The target is the 2Fe-2S ferredoxin of Cyanophyceae.

Target sequence: MQSNSGIKVLICCNRTCRKSGSSRIFEIFKTNPIPEVEVIKVGCLGECGNGPMVLILPEEIWYWQVQPDEVSMIIQKHLRGHSPIKTMLYPKFHHN

Starting antibody Fv, with heavy chain (HC) and light chain (LC) each numbered sequentially: VH: QVQLVQSGAEVKKPGSSVKVSCKASGGTFDGRLTHWVRQAPGQGLEYLGYILPRFGIMNYNEKFKGRVTITADKSTSTAYMELSSLRSEDTAVYYCARNKPGGYTGYMEYWGQGTMVTVSS VL: DVVMTQSPLSLPVTLGQPASISCRSSQSKLNSNGNEYLYWFQQRPGQSPRRLIYKVYYRDSGVPDRFSGSGSGTDFTLKISRVEAEDVGVYYCMQQGRSPTTFGQGTKLEIK

Predicted structure:
């Protein structure tokens, strides 16, 4: 086993985010585990009106309005491939 | 603008512990990472770990796991780094650093002034 | 851990001349689609580190345009087109694409 990250994936499971599907997003992450990546349910990230919110540490990459269909892209391109997905970035916190 | 002010220099005996504080002003404290980095005299920079204060989420460099504890007090906007079982090789300047909003564009943009910790008998 | 190797470790430069600092990572693919997690820091004598360059190429606010970054894969470069007296200090590359965050050993820039 090769440890190559201490990445934490925080998934907002506050009420508003759950209504928008964050529980399904968490479930997909849990059924597709990545070595050395920890997936964590959290409460309010402070941005729930723009959810479902996913925050990736230590990079502090915020994804917004994440759909269940998009989770595989986060897993493959960002978490395995080390390439954040620009089109999914939360624009409030990610300026070009 | 974010400013980071650290506690003053400390002289410690081997085997003891030290707790360095880092008070943030300006910007959001609890929703941003605070990092800790050290620099032994005449040496390069070495990463210790981070905290996200809102949820108490921490990550430590494995080299220091078991000896380093990073905490935060949201009410005072202050992060803390405690290093236990001190050895002479722990003599270093300890820095806190914070991200600016912007994710990877803001990574470790703000630094404290440093805290010298001297471990000697 | 990803080892970041800087070259040279000591860089004496004549005022007004260019300087170039190399940084090589021990692992390929810090980032494969242009979002490289490679940073450059400057530490002037007696001061805290200051970030100069983020994501390989981009200067921080207030950093003079004589500083530029380039590279990809395992090889990265910081260039100073015309060294000024205020540029004296130690320069570090840093990666944060793989845990733990690691720094190069530093390049001491001095005026000869």
């Amino acid at each position: 086993m090769q440890s190559n990250s201490g990445i934490k994936v925080l998934i907002c499971c506050n009420r508003t985010c759950r209504k928008s599907g964050s529980s399904r997003i968490f479930e997909i992450f849990k059924t597709n585990p990545i070595p050395e990546v920890e997936v964590i349910k959290v409460g309010c990230l402070g941005e729930c009106g723009n959810g479902p919110m996913v925050l990736i540490l230590p990079e502090e990459i915020w994804y917004w309005q994440v759909q269940p269909d998009e989770v595989s892209m986060i897993i493959q391109k960002h978490l395995r491939g080390h390439s954040p997905i620009k089109t999914m970035l939360y624009p409030k916190f990610h300026h070009n | 603008q974010v400013q980071l002010v650290q506690s003053g220099a400390e002289v410690k005996k081997p085997g003891s512990s030290v707790k360095v504080s880092c008070k943030a002003s300006g910007g959001t404290f609890d929703g941003r990472l605070t990092h800790w980095v050290r620099q032994a005299p005449g040496q390069g920079l070495e990463y210790l770990g981070y905290i996200l204060p809102r949820f108490g989420i921490m990550n430590y460099n494995e080299k220091f796991k078991g000896r380093v504890t990073i905490t935060a007090d949201k009410s005072t906007s202050t992060a803390y780094m405690e290093l236990s079982s001190l050895r002479s090789e722990d003599t270093a300047v300890y820095y806190c650093a914070r991200n600016k909003p912007g994710g990877y564009t803001g990574y470790m943009e703000y630094w404290g002034q440093g805290t010298m910790v001297t471990v000697s008998s | 851990d990803v080892v970041m190797t800087q070259s040279p470790l000591s860089l004496p430069v004549t005022l007004g001349q260019p300087a170039s600092i190399s940084c090589r990572s021990s692992q390929s693919k810090l980032n494969s689609n242009g979002n490289e997690y490679l940073y450059w820091f400057q530490q002037r004598p007696g001061q805290s580190p200051r970030r100069l360059i983020y994501k390989v190429y981009y200067r921080d606010s207030g950093v003079p345009d004589r500083f530029s970054g380039s590279g990809s894969g395992t090889d990265f470069t910081l260039k100073i087109s015309r060294v000024e007296a205020e540029d004296v200090g130690v320069y570090y590359c840093m990666q944060q694409g793989r845990s733990p965050t690691t720094f190069g050993q530093g390049t001491k820039l001095e005026i000869k």

All structures and binding outcomes here are computed predictions, not measurements.

## Round 1: HC L33E and G102L

In CDR-H1, HC L33 rests against target L57, P58 and E60, while HC G102 in CDR-H3 shares a backbone hydrogen bond with target F93. For binding, HC L33E with G102L is predicted to be far inferior to the starting design, which remains the working design.

No reliable binding pose emerges. A likely problem is the exchange of a hydrophobic side chain for a negative charge beside target E60.

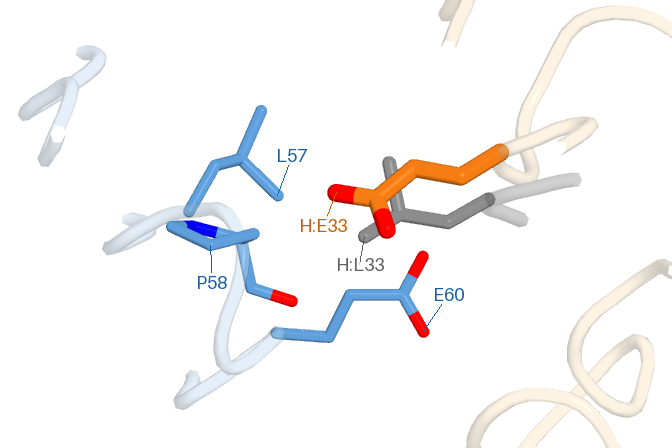
HC L33E, with the old side chain gray, the new one orange, and target L57, P58 and E60 blue. In every panel, a dashed line is a polar contact in that particular model; the text follows the consensus of the predictions, so the two can differ.

## Round 2: HC F55V and G103A

HC F55 in CDR-H2 covers target V42 through L45, and HC G103 in CDR-H3 grazes target F93 and H94. Incorporating HC F55V and G103A is expected to boost affinity, and both enter the working design.

The valine keeps target V42 and L45, the alanine brushes target H95, and HC I57 now reaches target I40. A compact side chain apparently suffices on this hydrophobic patch, although either replacement could supply the gain.

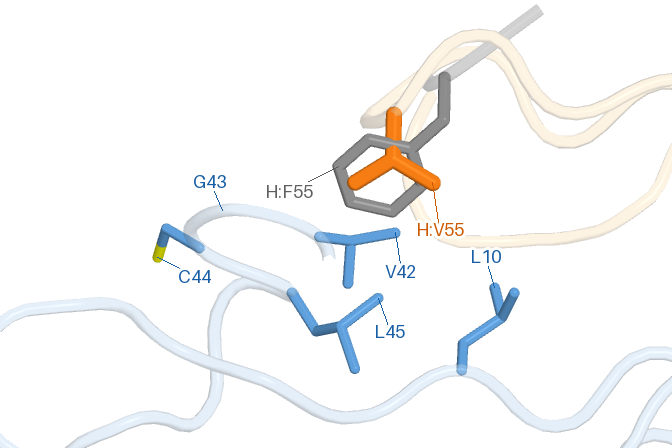
HC F55V beside target L10 and V42 through L45.

## Round 3: HC V55L and G102D

HC V55 sits against target V42 and L45, while HC G102 skims target F93 and H95. With HC V55L and G102D, the modelled hold loosens greatly, and both are discarded.

The binder cannot be placed with confidence. Leucine's shape or aspartate's charge could be responsible, but no contacts are available to decide.

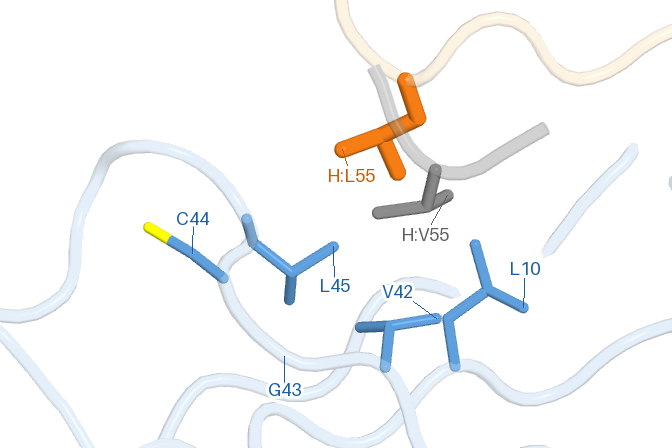
HC V55L beside target L10 and V42 through L45.

## Round 4: HC Y50I and A103V

HC Y50 in CDR-H2 lies against target L57 and P58, and HC A103 brushes target H95. In the prediction, HC Y50I with A103V seems to hurt binding severely, so the working design stands.

The pose is uncertain. Isoleucine may fail to cover the aromatic ring's surface, or branched valine may crowd CDR-H3.

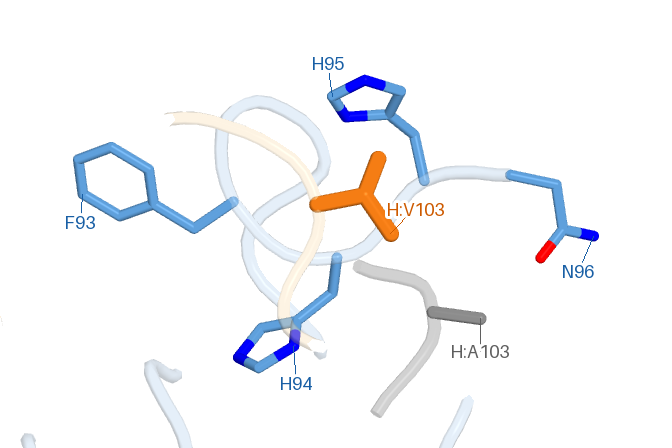
HC A103V, laid onto the earlier pose, beside target F93 through N96.

## Round 5: HC G102L and Y104G

In CDR-H3, HC G102 skims target F93 and H95, and HC Y104 grazes target I61, P84 and H94. HC G102L and Y104G presumably leave computed binding on par with the working design, and neither is kept.

The leucine meets target H95, while HC A103 gains contact with target E60 and a backbone hydrogen bond to F93. These gains may offset removing a ring that was only loosely engaged.

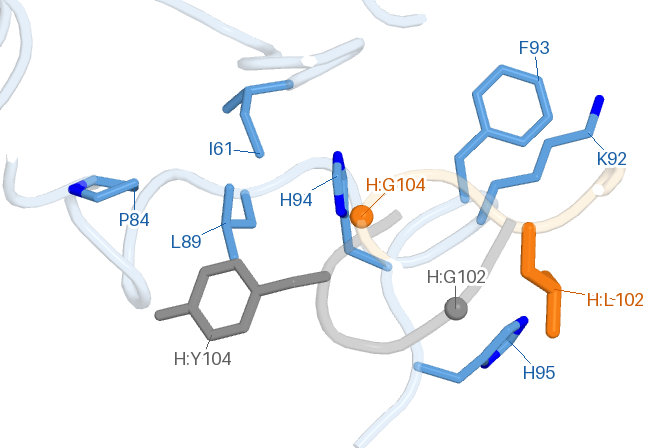
HC Y104G and G102L near target I61, P84 and K92 through H95.

## Round 6: HC G102T and A103L

HC G102 and A103 both lightly touch target H95, the glycine also reaching F93. Incorporating HC G102T and A103L is predicted to leave affinity about the same, so the working design stays.

The leucine leans on target H95, but the threonine only skims target K92 and F93. Extra bulk alone seems to offer little here.

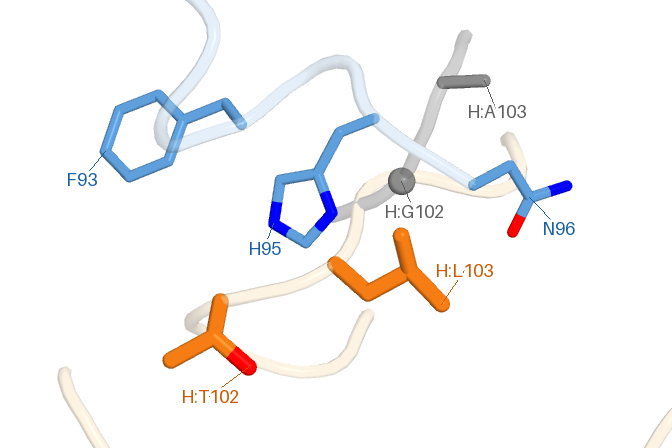
HC A103L and G102T near target F93, H95 and N96, with the old binder laid onto the new pose.

## Round 7: HC G102N and Y104S

HC G102 and Y104 make only glancing contacts around target F93 through H95. With HC G102N and Y104S, the predicted hold tightens, and both are carried forward.

The asparagine hydrogen-bonds to the backbone of target H95, and the serine to target H94. HC R32 and A103 settle against target F93, the alanine adding a backbone bond, though HC L33 loses its packing with target E60. Small polar side chains probably suit this tail because its histidines and backbone offer hydrogen-bond partners.

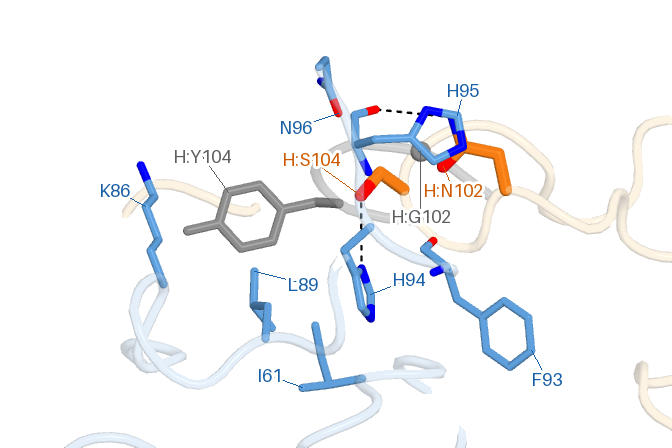
HC Y104S and G102N near target I61 and F93 through N96.

## Round 8: HC R32L and A103F

HC R32 in CDR-H1 rests on target F93, while HC A103 contacts target E60 and F93 and bonds to the latter's backbone. HC R32L with A103F seems to hurt modelled binding badly, and both are dropped.

The leucine only grazes target E60. The phenylalanine meets target I61 and H94, and the bonds from HC 102 to 104 gained in round 7 disappear. The large ring may displace the loop, although losing arginine could also matter.

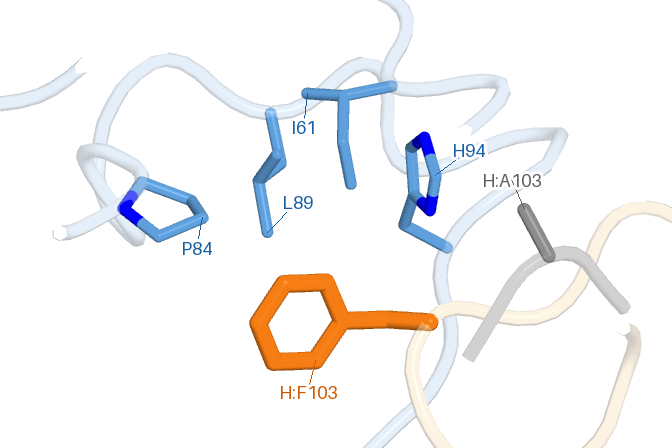
HC A103F near target I61, P84, L89 and H94, with the old binder laid onto the new pose.

## Round 9: HC G31T, LC Y37F and P100H

HC G31 in CDR-H1 brushes target W62, LC Y37 in CDR-L1 hydrogen-bonds to target E59, and LC P100 in CDR-L3 has no steady partner. HC G31T with LC Y37F and P100H is predicted to make binding superior, giving a new working design.

The new side chains touch the target only lightly, and the tyrosine's bond is lost. Elsewhere, HC L33 gains a hydrogen bond to target E60 and HC R54 one to the target C44 backbone, while LC R98 trades its salt bridge with target E36 for contact with I7. The benefit may therefore be indirect.

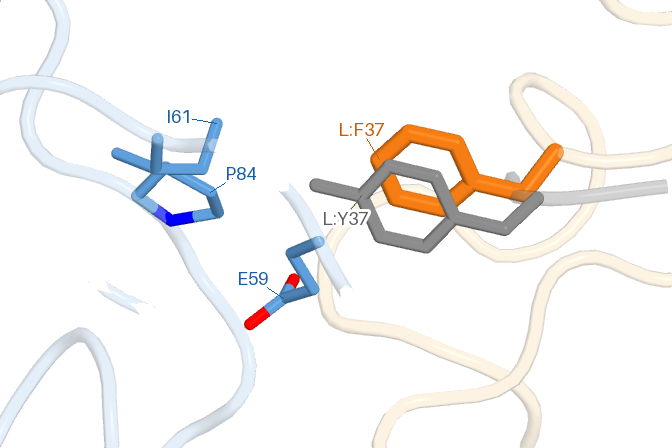
LC Y37F beside target E59, I61 and P84.

## Round 10: HC L33D and N102T, LC N31S

HC L33 contacts target L57 and bonds to E60, HC N102 bonds to target H95, and LC N31 in CDR-L1 grazes target H82. Incorporating HC L33D, HC N102T and LC N31S is expected to reduce affinity sharply, so none is kept.

No dependable pose results. As in round 1, an acid at HC 33 may repel target E60, though neither round isolates that replacement.

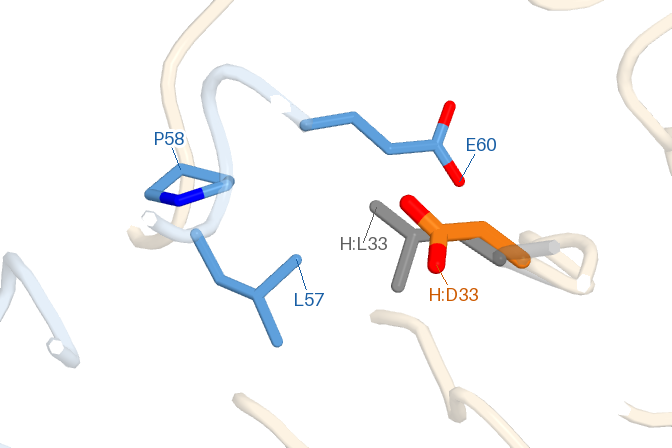
HC L33D, laid onto the earlier pose, beside target L57, P58 and E60.

## Round 11: HC I57V and LC Q96V

HC I57 in CDR-H2 spans target K8, L10, I40 and V42, and LC Q96 in CDR-L3 bonds to the backbone of target E59. With HC I57V and LC Q96V, the computed hold tightens, and both join the working design.

HC V57 retains target L10, and LC V96 fits against target P58 and E59. The backbones of HC M58 and Y60 gain hydrogen bonds to target K8 and N4, respectively. Shorter side chains plausibly allow a closer approach.

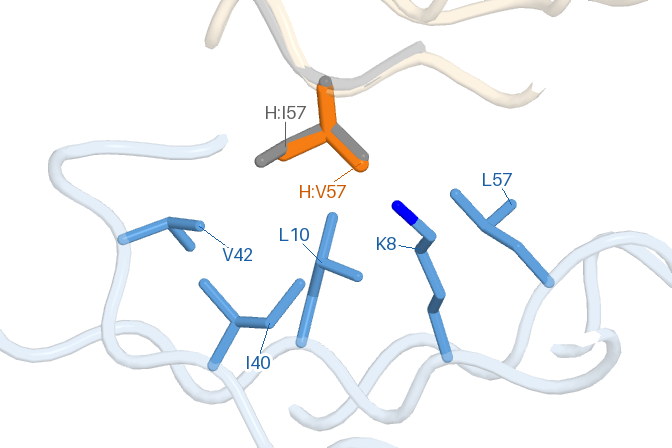
HC I57V among target K8, L10, I40, V42 and L57.

## Round 12: LC S99N and T101N

In CDR-L3, LC S99 skims target G6, I7, E36 and P58, and LC T101 grazes target P58. LC S99N with T101N seems not to matter for predicted binding, and neither is adopted.

LC N99 presses on target G6, but HC M58 and N59 lose hydrogen bonds to target K8 and S5. Gains and losses apparently cancel.

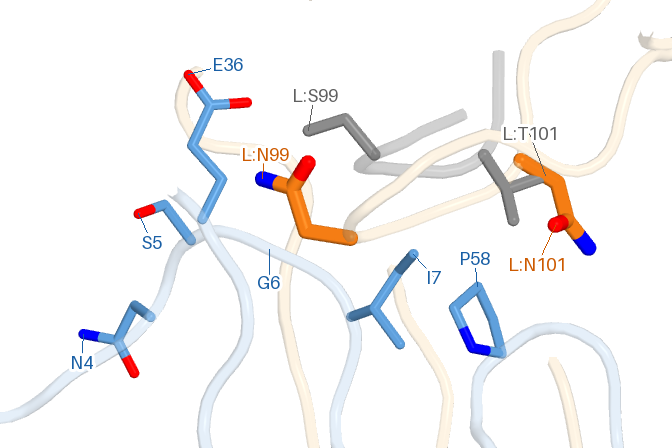
LC S99N and T101N near target N4 through I7, E36 and P58.

## Round 13: HC N102S and LC T101L

HC N102 bonds to both the backbone and side chain of target H95, while LC T101 brushes target P58. HC N102S and LC T101L presumably make modelled binding inferior to the working design, which stands.

The leucine sits against target P58, but the serine loses the bonds to target H95. It is probably too short to reproduce the amide's interactions.

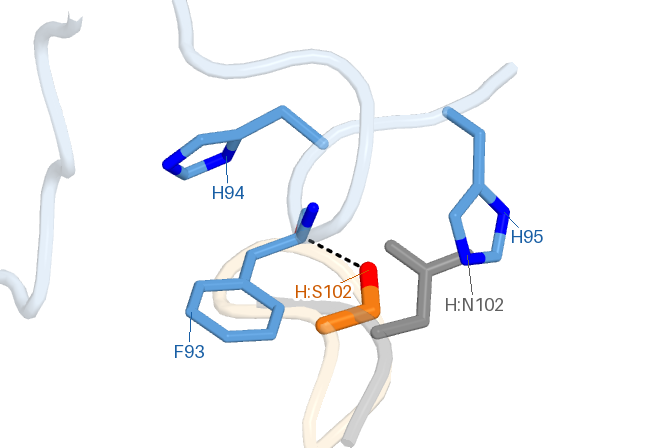
HC N102S beside target F93, H94 and H95.

## Round 14: HC T31V and LC G97I

HC T31 now rests on target W62, and LC G97 in CDR-L3 skims target I7, P58 and E59. Incorporating HC T31V and LC G97I is predicted to reduce affinity, so both are discarded.

The valine only grazes the target, the isoleucine finds no steady partner, and HC M58 and Y60 lose their backbone bonds. Threonine's hydroxyl or glycine's flexibility may help seat the binder.

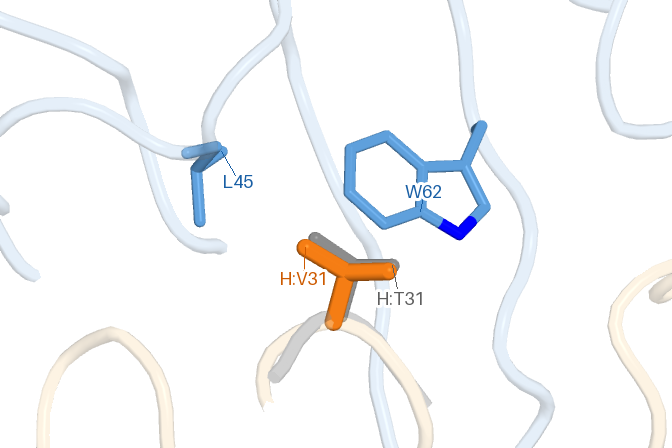
HC T31V beside target L45 and W62.

## Round 15: HC N59T and N102L, LC R98S

HC N59 in CDR-H2 hydrogen-bonds to target N4 and S5, HC N102 to target H95, and LC R98 in CDR-L3 to target H82. With HC N59T, HC N102L and LC R98S, the predicted hold loosens, and none is kept.

All those bonds vanish. The leucine lies against target F93 and H95, but packing apparently cannot repay the combined polar losses.

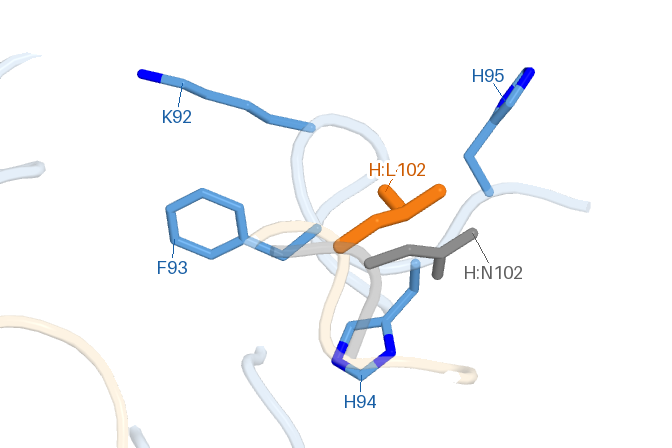
HC N102L beside target K92 through H95.

## Round 16: LC E36W and R98H

LC E36 in CDR-L1 has no lasting target contact, while LC R98 leans on and bonds to target H82. LC E36W with R98H seems to make little difference to computed binding, so the working design stays.

The histidine keeps the packing without the bond, and the tryptophan reaches target P84, perhaps compensating.

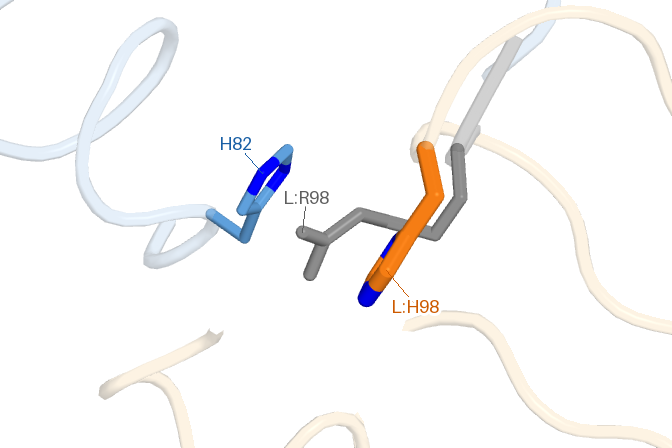
LC R98H beside target H82.

## Round 17: HC A103P and LC L30V

HC A103 contacts target F93 and H94 and bonds to the F93 backbone, while LC L30 in CDR-L1 grazes target H82. HC A103P and LC L30V leave predicted binding on par with the working design, and neither is adopted.

The valine has no steady contact. Proline, which lacks a backbone NH, loses the bond but fits against target E60 and H94, possibly an even trade.

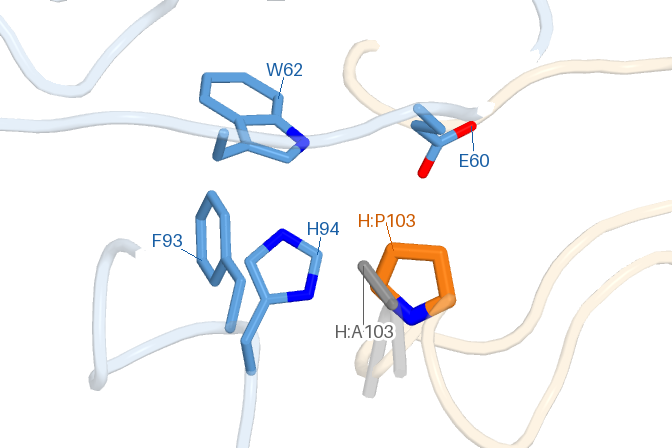
HC A103P among target E60, W62, F93 and H94.

## Round 18: HC N102L and S104T, LC F37I

HC N102 and S104 bond to target H95 and H94, respectively, and LC F37 now lies against target E59, I61 and P84. Incorporating HC N102L, HC S104T and LC F37I is expected to reduce affinity, so all are dropped.

Both HC positions lose their hydrogen bonds, and the isoleucine makes no lasting contact. Lost polar pairing and lost aromatic packing may both contribute.

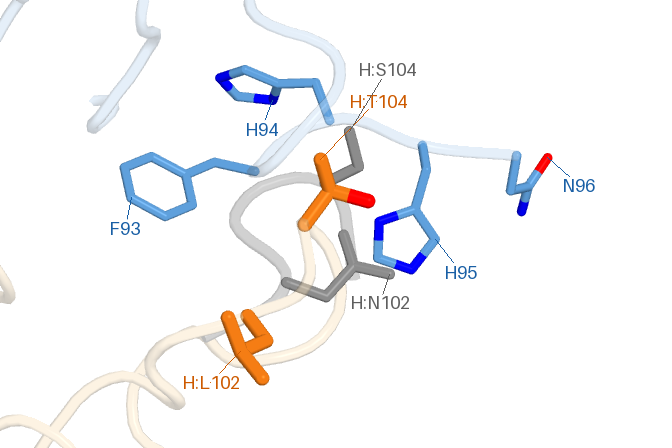
HC S104T and N102L beside target F93 through N96.

## What the target wants

The best design, reached in round 11, is predicted to bind far better than the start, with a confidently modelled interface. It carries HC G31T, F55V, I57V, G102N, G103A and Y104S, with LC Y37F, Q96V and P100H.

Final sequence: VH: QVQLVQSGAEVKKPGSSVKVSCKASGGTFDTRLTHWVRQAPGQGLEYLGYILPRVGVMNYNEKFKGRVTITADKSTSTAYMELSSLRSEDTAVYYCARNKPNASTGYMEYWGQGTMVTVSS VL: DVVMTQSPLSLPVTLGQPASISCRSSQSKLNSNGNEFLYWFQQRPGQSPRRLIYKVYYRDSGVPDRFSGSGSGTDFTLKISRVEAEDVGVYYCMQVGRSHTTFGQGTKLEIK

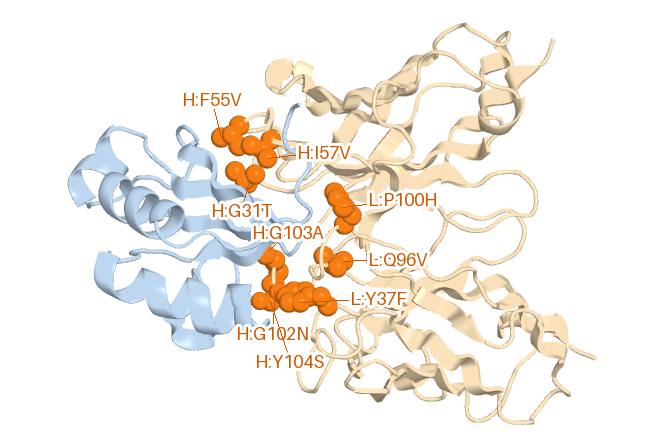
The final complex, with the target pale blue, the binder pale orange and the replaced side chains as orange spheres.

The predictions favor hydrophobic and aromatic side chains around target L57 through I61, supplied by HC L33, Y50 and Y107 and LC F37 and V96. They favor compact valines at HC 55 and 57 against target L10, V42 and L45. Near the target's ends, they favor hydrogen bonds: HC M58, N59 and Y60 engage target N4, S5 and K8, while HC N102, a small HC A103 and HC S104 hold target F93 through H95.

Because replacements always come in groups, individual effects remain inferences. With that caution, the predictions argue against an acid at HC 33, losing the ring at HC 50 or LC 37, a bulky aromatic at HC 103, and giving up the asparagine at HC 102.